# Reading an antibody interface, change by change

The binder covers a patch of strands and loops on a polymer-forming cytoskeletal protein from Slackia heliotrinireducens, where exposed hydrophobic side chains lie among lysines and glutamates. All structures and binding outcomes here are computed, and none has been tested by experiment.

Target sequence: MIDGTYAIAARVGNEEKKGTVTLKTAGSKVKAKLDAFIIKGEFEGTASGDSFRFDGVVKVLFKKARFQVDGKVDGDRLTAVAKAEGASLNIEGTRM

Starting antibody Fv: VH: EVQLVESGGVLVKPGGSLKLSCAASGFTFDDYLMSWVRQTPEKRLEWVATISSKNDQKYYTDDVKGRFTVSRDNARNNLFLQMSHLRSEDTGIYYCSRINYEEPEFFWGRGTTLTVSS VL: DIQMTQSPTSLSVSVGETVTITCRISENLFPNVAWYQQKEGKSPQLLVYADEELADGVPSRFSGSGSGTQYSLKINSLQSEDFGNYYCQHLFFSLFTFGGGTKVEIK

The predicted pose of the binder on its target:
């Protein structure tokens, strides 16, 4: 069961960047509400078991970017990889 | 009319402390991301710090971490940079800038000059 | 640490020449590159945002391009008002790092 609110972090260079994400499932569909500094939004994706995927458009400041996130939840731990235009970011989270 | 007015730049000895201010007017201050950027005597631009619109997230360039603190007073439309343990390398013109989340707009003040010298 | 390596450091050129300034980013962090022009005694002015979008009022002789870790600003048929300093900036998440700058001066 992946539903919940997670405190998330990713490392960018030597900095740890923080935010929150809330996941809610309905059947095989999942909605995410993300709040991470300059990146905010709501997204729809798919869930299968403890795994999830989002494919969408995020606005970073005034630039839009196509992104894909693949992730999973193991108990209270969230892990994910976000990809956009050849760049990749590892995300880790803990259920709040 | 949008205005950003920096103040507080003076001559300070190495190891000293100083607080810079930026007075904002002509816009809804608490809707904007705010930054400090400095320009060295060699004309390099260096990002210093950024603070979120609601004062909940603060980011610094590595060089100033632990020495500088960015803050804002949204009720009085002010941005601040508290600096300590100043070094000669901190010498420069300090600009305050506003970043628009929605449109490609970077508005800069006129700057205030800090000199760190014996 | 994210490094922005801008080259060349300076250019000595004549009016009418085409100029290319490059900026390399040490890591691929979801590109969002801006370019600025700064004239003597003035604050920097935005030329290009989001890698290749021209800011309002900027002449079409300016263009931005790039992907991944390498970005360029091109000035076609440079005019006398184009002499000055040029800077790239990476705007990703909380990283607002500038390149070292390029001085474009008259030959």

Numbering runs sequentially along each chain rather than following an antibody scheme.

## Heavy-chain F106I and light-chain L91F

Is the F106I/L91F mutant an improvement over the starting design? Yes, a predicted improvement, and it becomes the working design.

In CDR-H3, heavy-chain Ile106 packs against target Phe62, as phenylalanine did. In CDR-L3, light-chain Phe91 rests on target Leu61, which leucine only grazed. The ring may fill that space better, though neither change is tested alone.

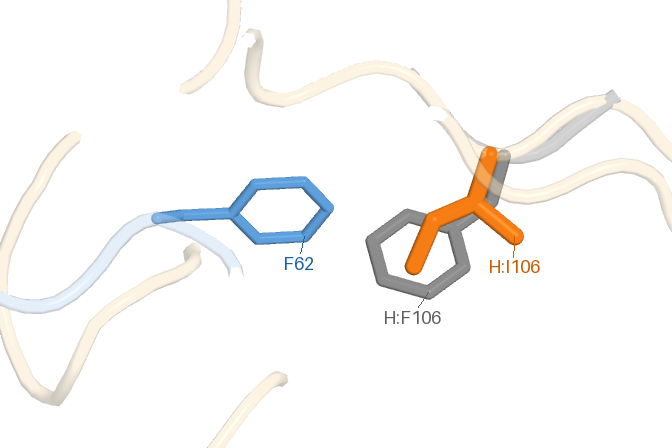
Heavy-chain F106I by target Phe62, with the old binder laid onto the new pose (old side chain gray, new orange, target blue). Only one of the repeated predictions is pictured each time, with dashes for its possible hydrogen bonds; only those that persist from model to model count as bonds in the text.

## Heavy-chain I106L, light-chain D51I and F92H

Does binding get worse or better with I106L/D51I/F92H? Far worse, the prediction says.

No reliable pose emerges, leaving only the old contacts as clues. Light-chain D51I removes the charge paired with target Lys63, while F92H makes the partner of target Val12 more polar. Heavy-chain I106L reshapes a side chain against target Phe62. Any could be responsible.

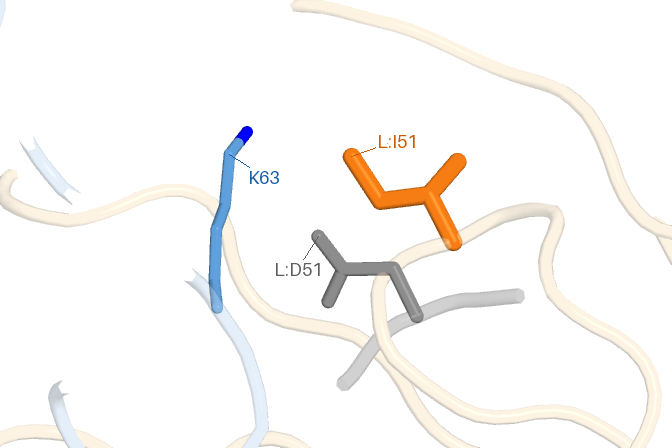
Light-chain D51I by target Lys63.

## Heavy-chain Y101F and E103G, light-chain S94I

Is Y101F/E103G/S94I beneficial, detrimental or neutral? Strongly detrimental, as modelled.

This mutant cannot be placed with confidence. Light-chain Ile94 cannot keep serine's hydrogen bond to target Lys17. Heavy-chain Tyr101, which lay against target Ile38 and Lys40, loses its hydroxyl, and glycine at 103 may loosen CDR-H3.

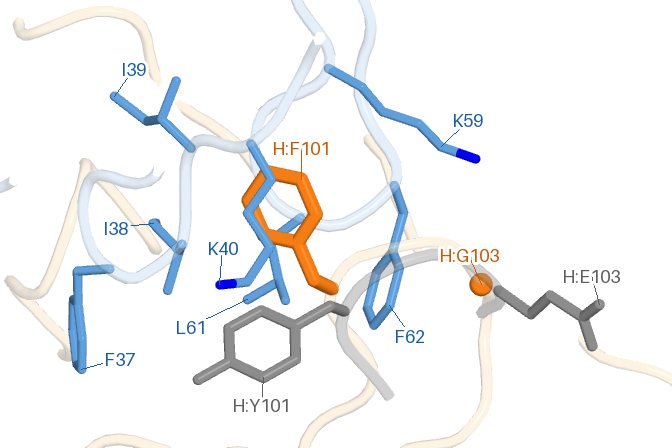
Heavy-chain Y101F and E103G, laid onto the earlier pose, near target Ile38, Lys40 and Phe62.

## Heavy-chain I99A and Y101I, light-chain L29I

Is I99A/Y101I/L29I an improvement or a regression? A predicted regression.

Heavy-chain Ala99 loses isoleucine's contact with target Leu61, and Ile101 keeps target Ile38 but drops Lys40. Light-chain residue 29 gives up a faint touch on target Ala87. The smaller CDR-H3 side chains probably leave the surface less well covered.

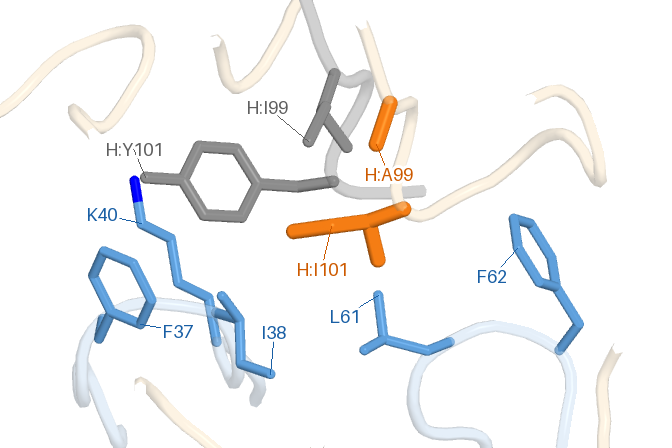
Heavy-chain Y101I and I99A near target Ile38, Lys40 and Leu61.

## Heavy-chain Y101E and light-chain F93Y

Does Y101E/F93Y improve on the working design? No, it is predicted to be on par and is not kept.

Heavy-chain Glu101 leaves target Ile38 for Leu61 and forms a salt bridge with Lys40. Light-chain Tyr93 packs more broadly than phenylalanine and hydrogen-bonds to the backbone of target Lys18. The cost of taking polar groups out of water may offset these gains.

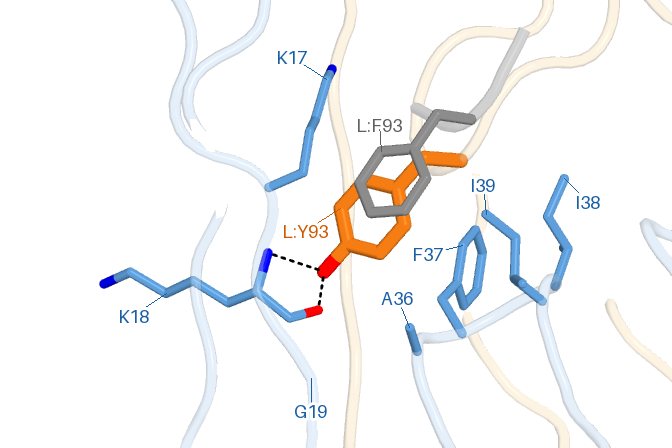
Light-chain F93Y near target Lys17, Lys18 and Phe37.

## Heavy-chain I106L and light-chain F93M

Should binding get worse or better with I106L/F93M? Much worse, according to the prediction.

There is no dependable pose to inspect. Flexible methionine replaces the light-chain ring that lay on target Lys17 and Ile39. Heavy-chain I106L again accompanies a large loss, so its altered branching beside target Phe62 is also suspect.

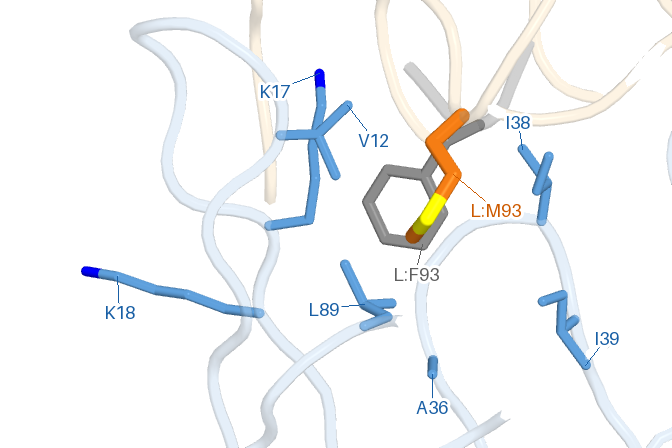
Light-chain F93M near target Lys17 and Ile39.

## Heavy-chain N100D and light-chain F96G

Would you call N100D/F96G beneficial, detrimental or neutral? Neutral in the model, so the working design stands.

Heavy-chain residue 100 skims target Leu61 and Phe62 either way. Light-chain Gly96 gives up packing on target Phe37 and Ile38. New contacts elsewhere may compensate, including a salt bridge from heavy-chain Glu102 to target Lys59.

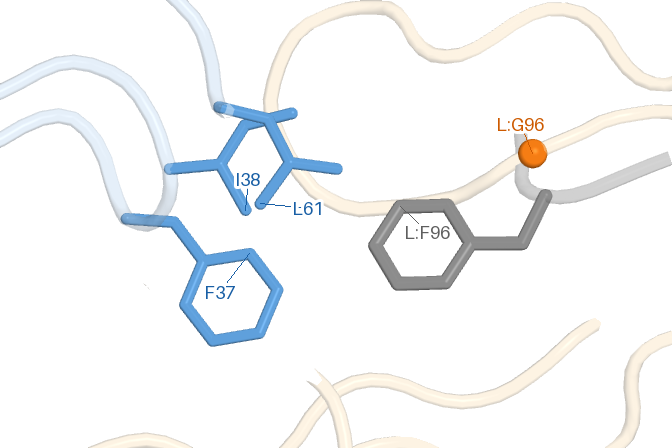
Light-chain F96G near target Phe37, Ile38 and Leu61.

## Light-chain F93Y and S94D

For binding, is F93Y/S94D an improvement or a regression? A computed improvement, and both changes are carried forward.

Light-chain Tyr93 again bonds to the backbone of target Lys18. Light-chain Asp94 replaces serine's hydrogen bond to target Lys17 with a salt bridge, despite the like charge of target Glu15 nearby. Because F93Y earlier appeared in a neutral mutant, the charge pair is a plausible contributor, though it is not isolated.

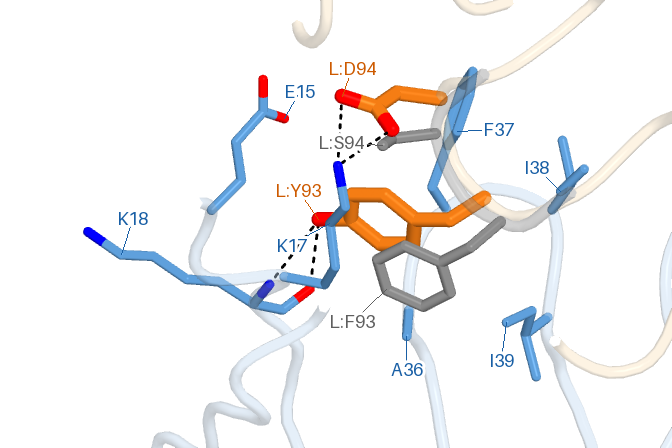
Light-chain F93Y and S94D near target Glu15, Lys17 and Lys18.

## Heavy-chain N100D and Y101E, light-chain L29I

Is N100D/Y101E/L29I an improvement over the working design? Yes, it is expected to bind better, and all three changes stay.

Heavy-chain residue 101 shifts from target Lys40 to Leu61, while heavy-chain Asp100 remains peripheral. Light-chain Ile29 eases off target Val12, and its CDR-L1 neighbours Phe30 and Pro31 gain contacts with target Lys63 and Glu85, respectively. The loop may settle better, and added negative charge may suit this lysine-rich surface. Each change appeared earlier without a gain, so context seems to matter.

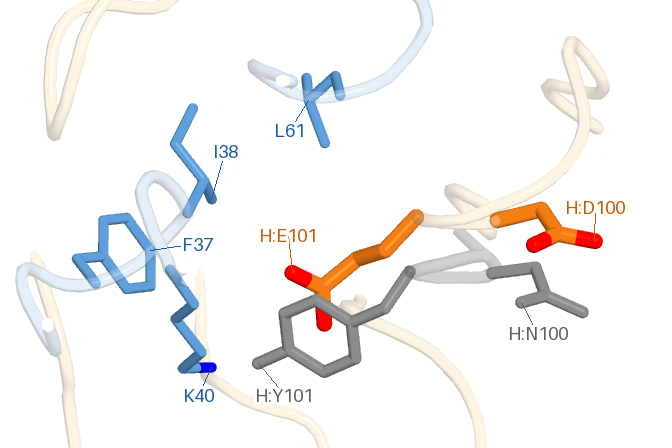
Heavy-chain Y101E and N100D near target Lys40 and Leu61.

## Light-chain I29L, P31A and Y93F

Does I29L/P31A/Y93F make binding worse or better? Most likely worse, going by the prediction.

Light-chain Leu29 regains target Val12. Light-chain Ala31 keeps its backbone hydrogen bond to target Lys63 but loses proline's packing on Glu85, and light-chain Phe93 cannot bond to target Lys18. Removing proline may also make CDR-L1 floppier.

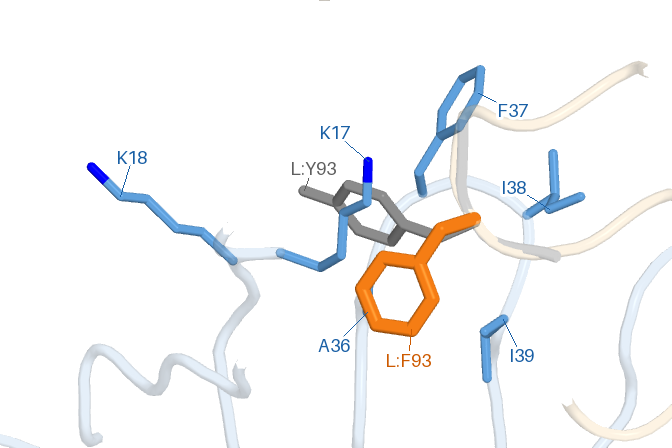
Light-chain Y93F near target Lys17, Lys18 and Ile39.

## Light-chain I29L, Y93F and L95N

Is I29L/Y93F/L95N beneficial, detrimental or neutral? Detrimental, as computed.

Light-chain Phe93 again lacks the bond to target Lys18, and light-chain Asn95 loses leucine's glancing contact with target Val12. Light-chain Leu29 only brushes target Ala87, while light-chain Asn28 loses its hydrogen bond to target Gly86. With losses in several loops, no single cause stands out.

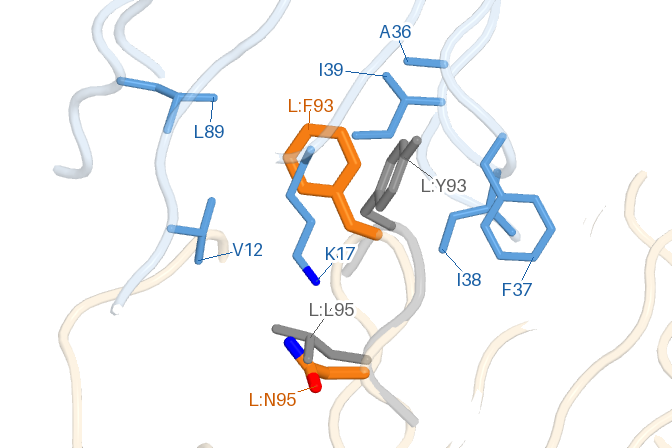
Light-chain Y93F and L95N near target Val12, Lys17 and Phe37.

## Heavy-chain Q57L and light-chain A50E

Is Q57L/A50E an improvement or a regression? A regression in predicted binding.

Heavy-chain residue 57 stays on target Phe37. In CDR-L2, light-chain Glu50 reaches target Phe62 as well as Lys63, but light-chain Asp51 loses its packing on that lysine. A second, larger acid may crowd a spot where alanine fits.

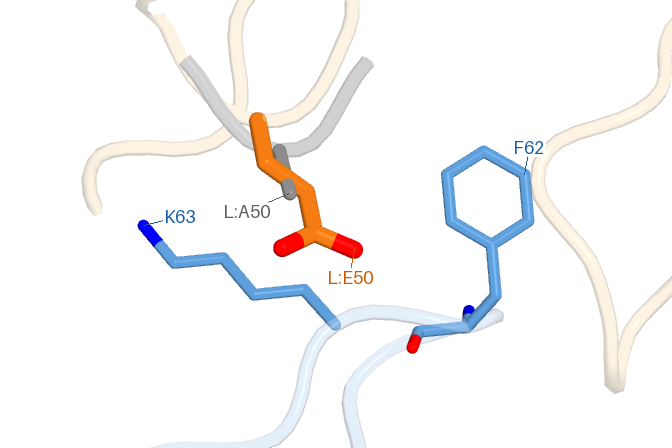
Light-chain A50E by target Phe62 and Lys63.

## Heavy-chain L33G and I106V, light-chain Y49R

Does L33G/I106V/Y49R improve on the working design? No, it is predicted to be a large step backward.

No trustworthy pose is found. Heavy-chain Leu33 had covered target Phe37, while heavy-chain Ile106 and light-chain Tyr49 met target Phe62. Shrinking two of these side chains and charging the third probably deprives both target rings of nonpolar support.

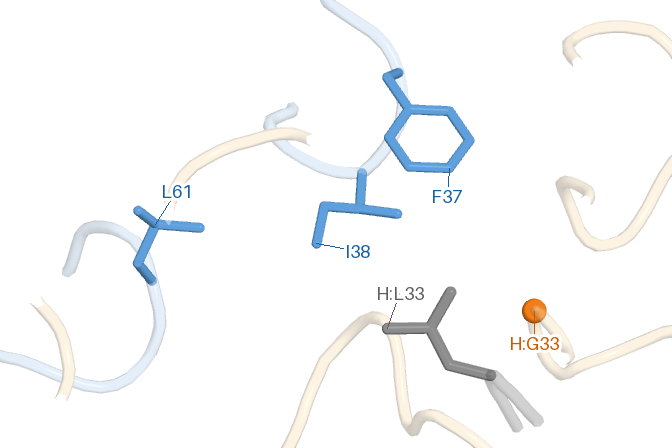
Heavy-chain L33G near target Phe37, Ile38 and Leu61.

## Heavy-chain D56G and light-chain Y93F

Is binding worse or better with D56G/Y93F? Most likely neither, by prediction, so the working design is unchanged.

Heavy-chain residue 56 makes no lasting target contact in either form. Light-chain Phe93 keeps tyrosine's packing without the bond to target Lys18. The hydroxyl therefore looks dispensable, which shifts suspicion in the earlier Y93F mutants toward their other changes, including the shared I29L.

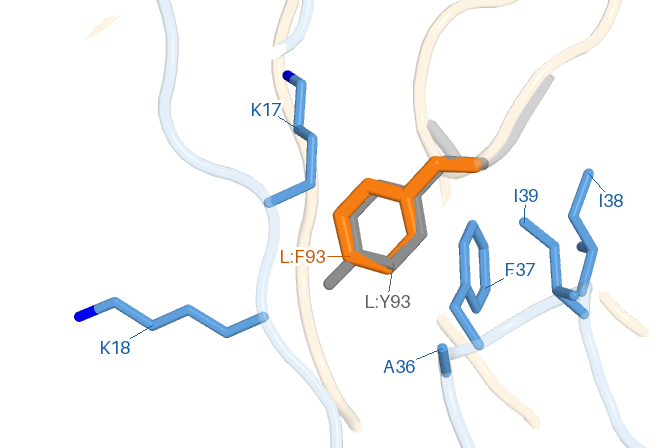
Light-chain Y93F near target Lys17, Lys18, Ala36 and Phe37.

## Heavy-chain I99Y and light-chain D51N

Which describes I99Y/D51N: beneficial, detrimental or neutral? Detrimental, in the model.

Heavy-chain Tyr99 still meets target Leu61. Uncharged light-chain Asn51 loses the salt bridge to target Lys63, and light-chain Pro31 loses its hydrogen bond there too. A weaker hold on this lysine is a likely cause, although tyrosine's bulk may contribute.

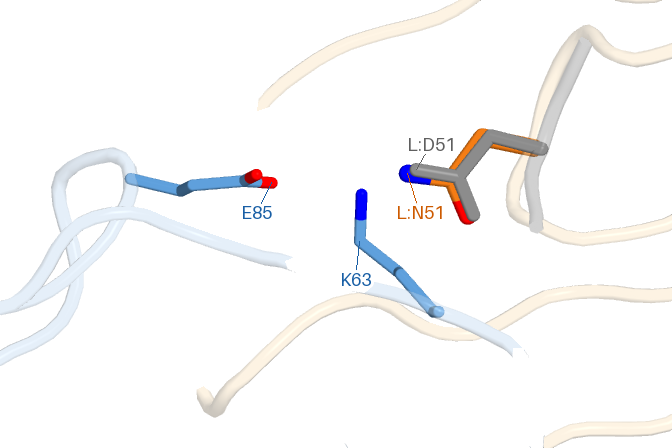
Light-chain D51N near target Lys63 and Glu85.

## Heavy-chain T50G, Y59G and E105M

Is T50G/Y59G/E105M an improvement or a regression? A large predicted regression.

In CDR-H2, heavy-chain Tyr59 lay against target Phe37 and heavy-chain Thr50 grazed it, but the glycines offer almost no contact. Heavy-chain residue 105 loses a faint touch on target Phe62. Uncovering Phe37 and loosening the loop could both hurt.

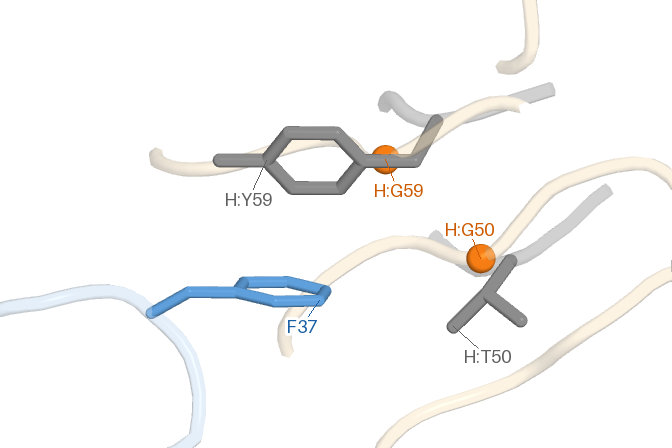
Heavy-chain Y59G and T50G by target Phe37.

## Heavy-chain I106Y and light-chain Y49R

Is I106Y/Y49R an improvement over the working design? No, its modelled binding is far worse.

Heavy-chain Tyr106 still meets target Phe62, but light-chain Arg49, in the framework, loses that contact. Heavy-chain Ile99 and Glu101 also come off target Leu61. Arginine may suit this hydrophobic, lysine-flanked loop poorly, or tyrosine may displace CDR-H3.

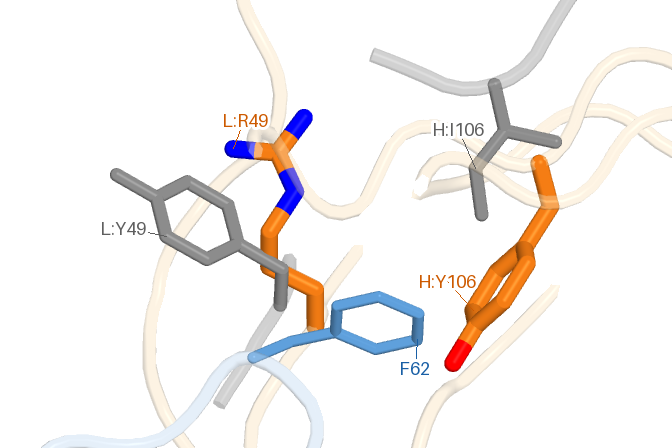
Heavy-chain I106Y and light-chain Y49R by target Phe62.

## What this target wants from a binder

The best design carries heavy-chain N100D, Y101E and F106I with light-chain L29I, L91F, F93Y and S94D. Its interface is confidently modelled, and its predicted binding is far better than the starting design's.

Final sequences: VH: EVQLVESGGVLVKPGGSLKLSCAASGFTFDDYLMSWVRQTPEKRLEWVATISSKNDQKYYTDDVKGRFTVSRDNARNNLFLQMSHLRSEDTGIYYCSRIDEEEPEIFWGRGTTLTVSS VL: DIQMTQSPTSLSVSVGETVTITCRISENIFPNVAWYQQKEGKSPQLLVYADEELADGVPSRFSGSGSGTQYSLKINSLQSEDFGNYYCQHFFYDLFTFGGGTKVEIK

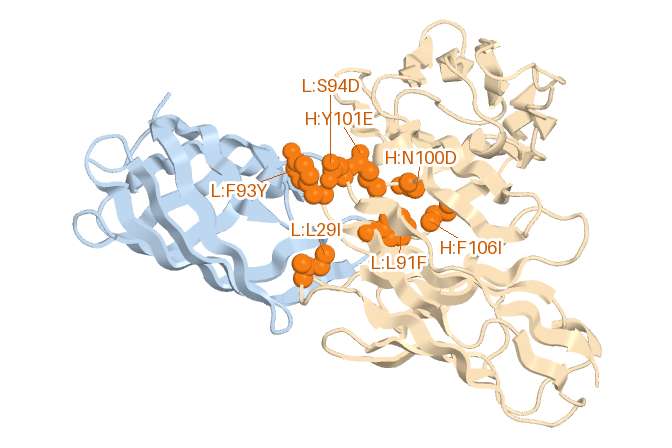
The final complex, with the target pale blue, the binder pale orange and changed side chains as orange spheres.

The predictions favor nonpolar cover for the target's exposed loops. Target Phe37 takes heavy-chain Leu33 and Tyr59, target Leu61 takes heavy-chain Ile99 and light-chain Phe91, and target Phe62 takes heavy-chain Ile106 and light-chain Tyr49.

Around that core, they favor light-chain aspartates at 51 and 94, paired with target Lys63 and Lys17. They also lean toward an aromatic ring at light-chain 93, a small residue at 50, and Ile29 and Pro31 in CDR-L1.

Because the changes come in groups, the warnings are inferences: avoid shrinking the side chains around target Phe37, neutralizing light-chain Asp51 or crowding it with another acid, and placing leucine at heavy-chain 106 or arginine at light-chain 49.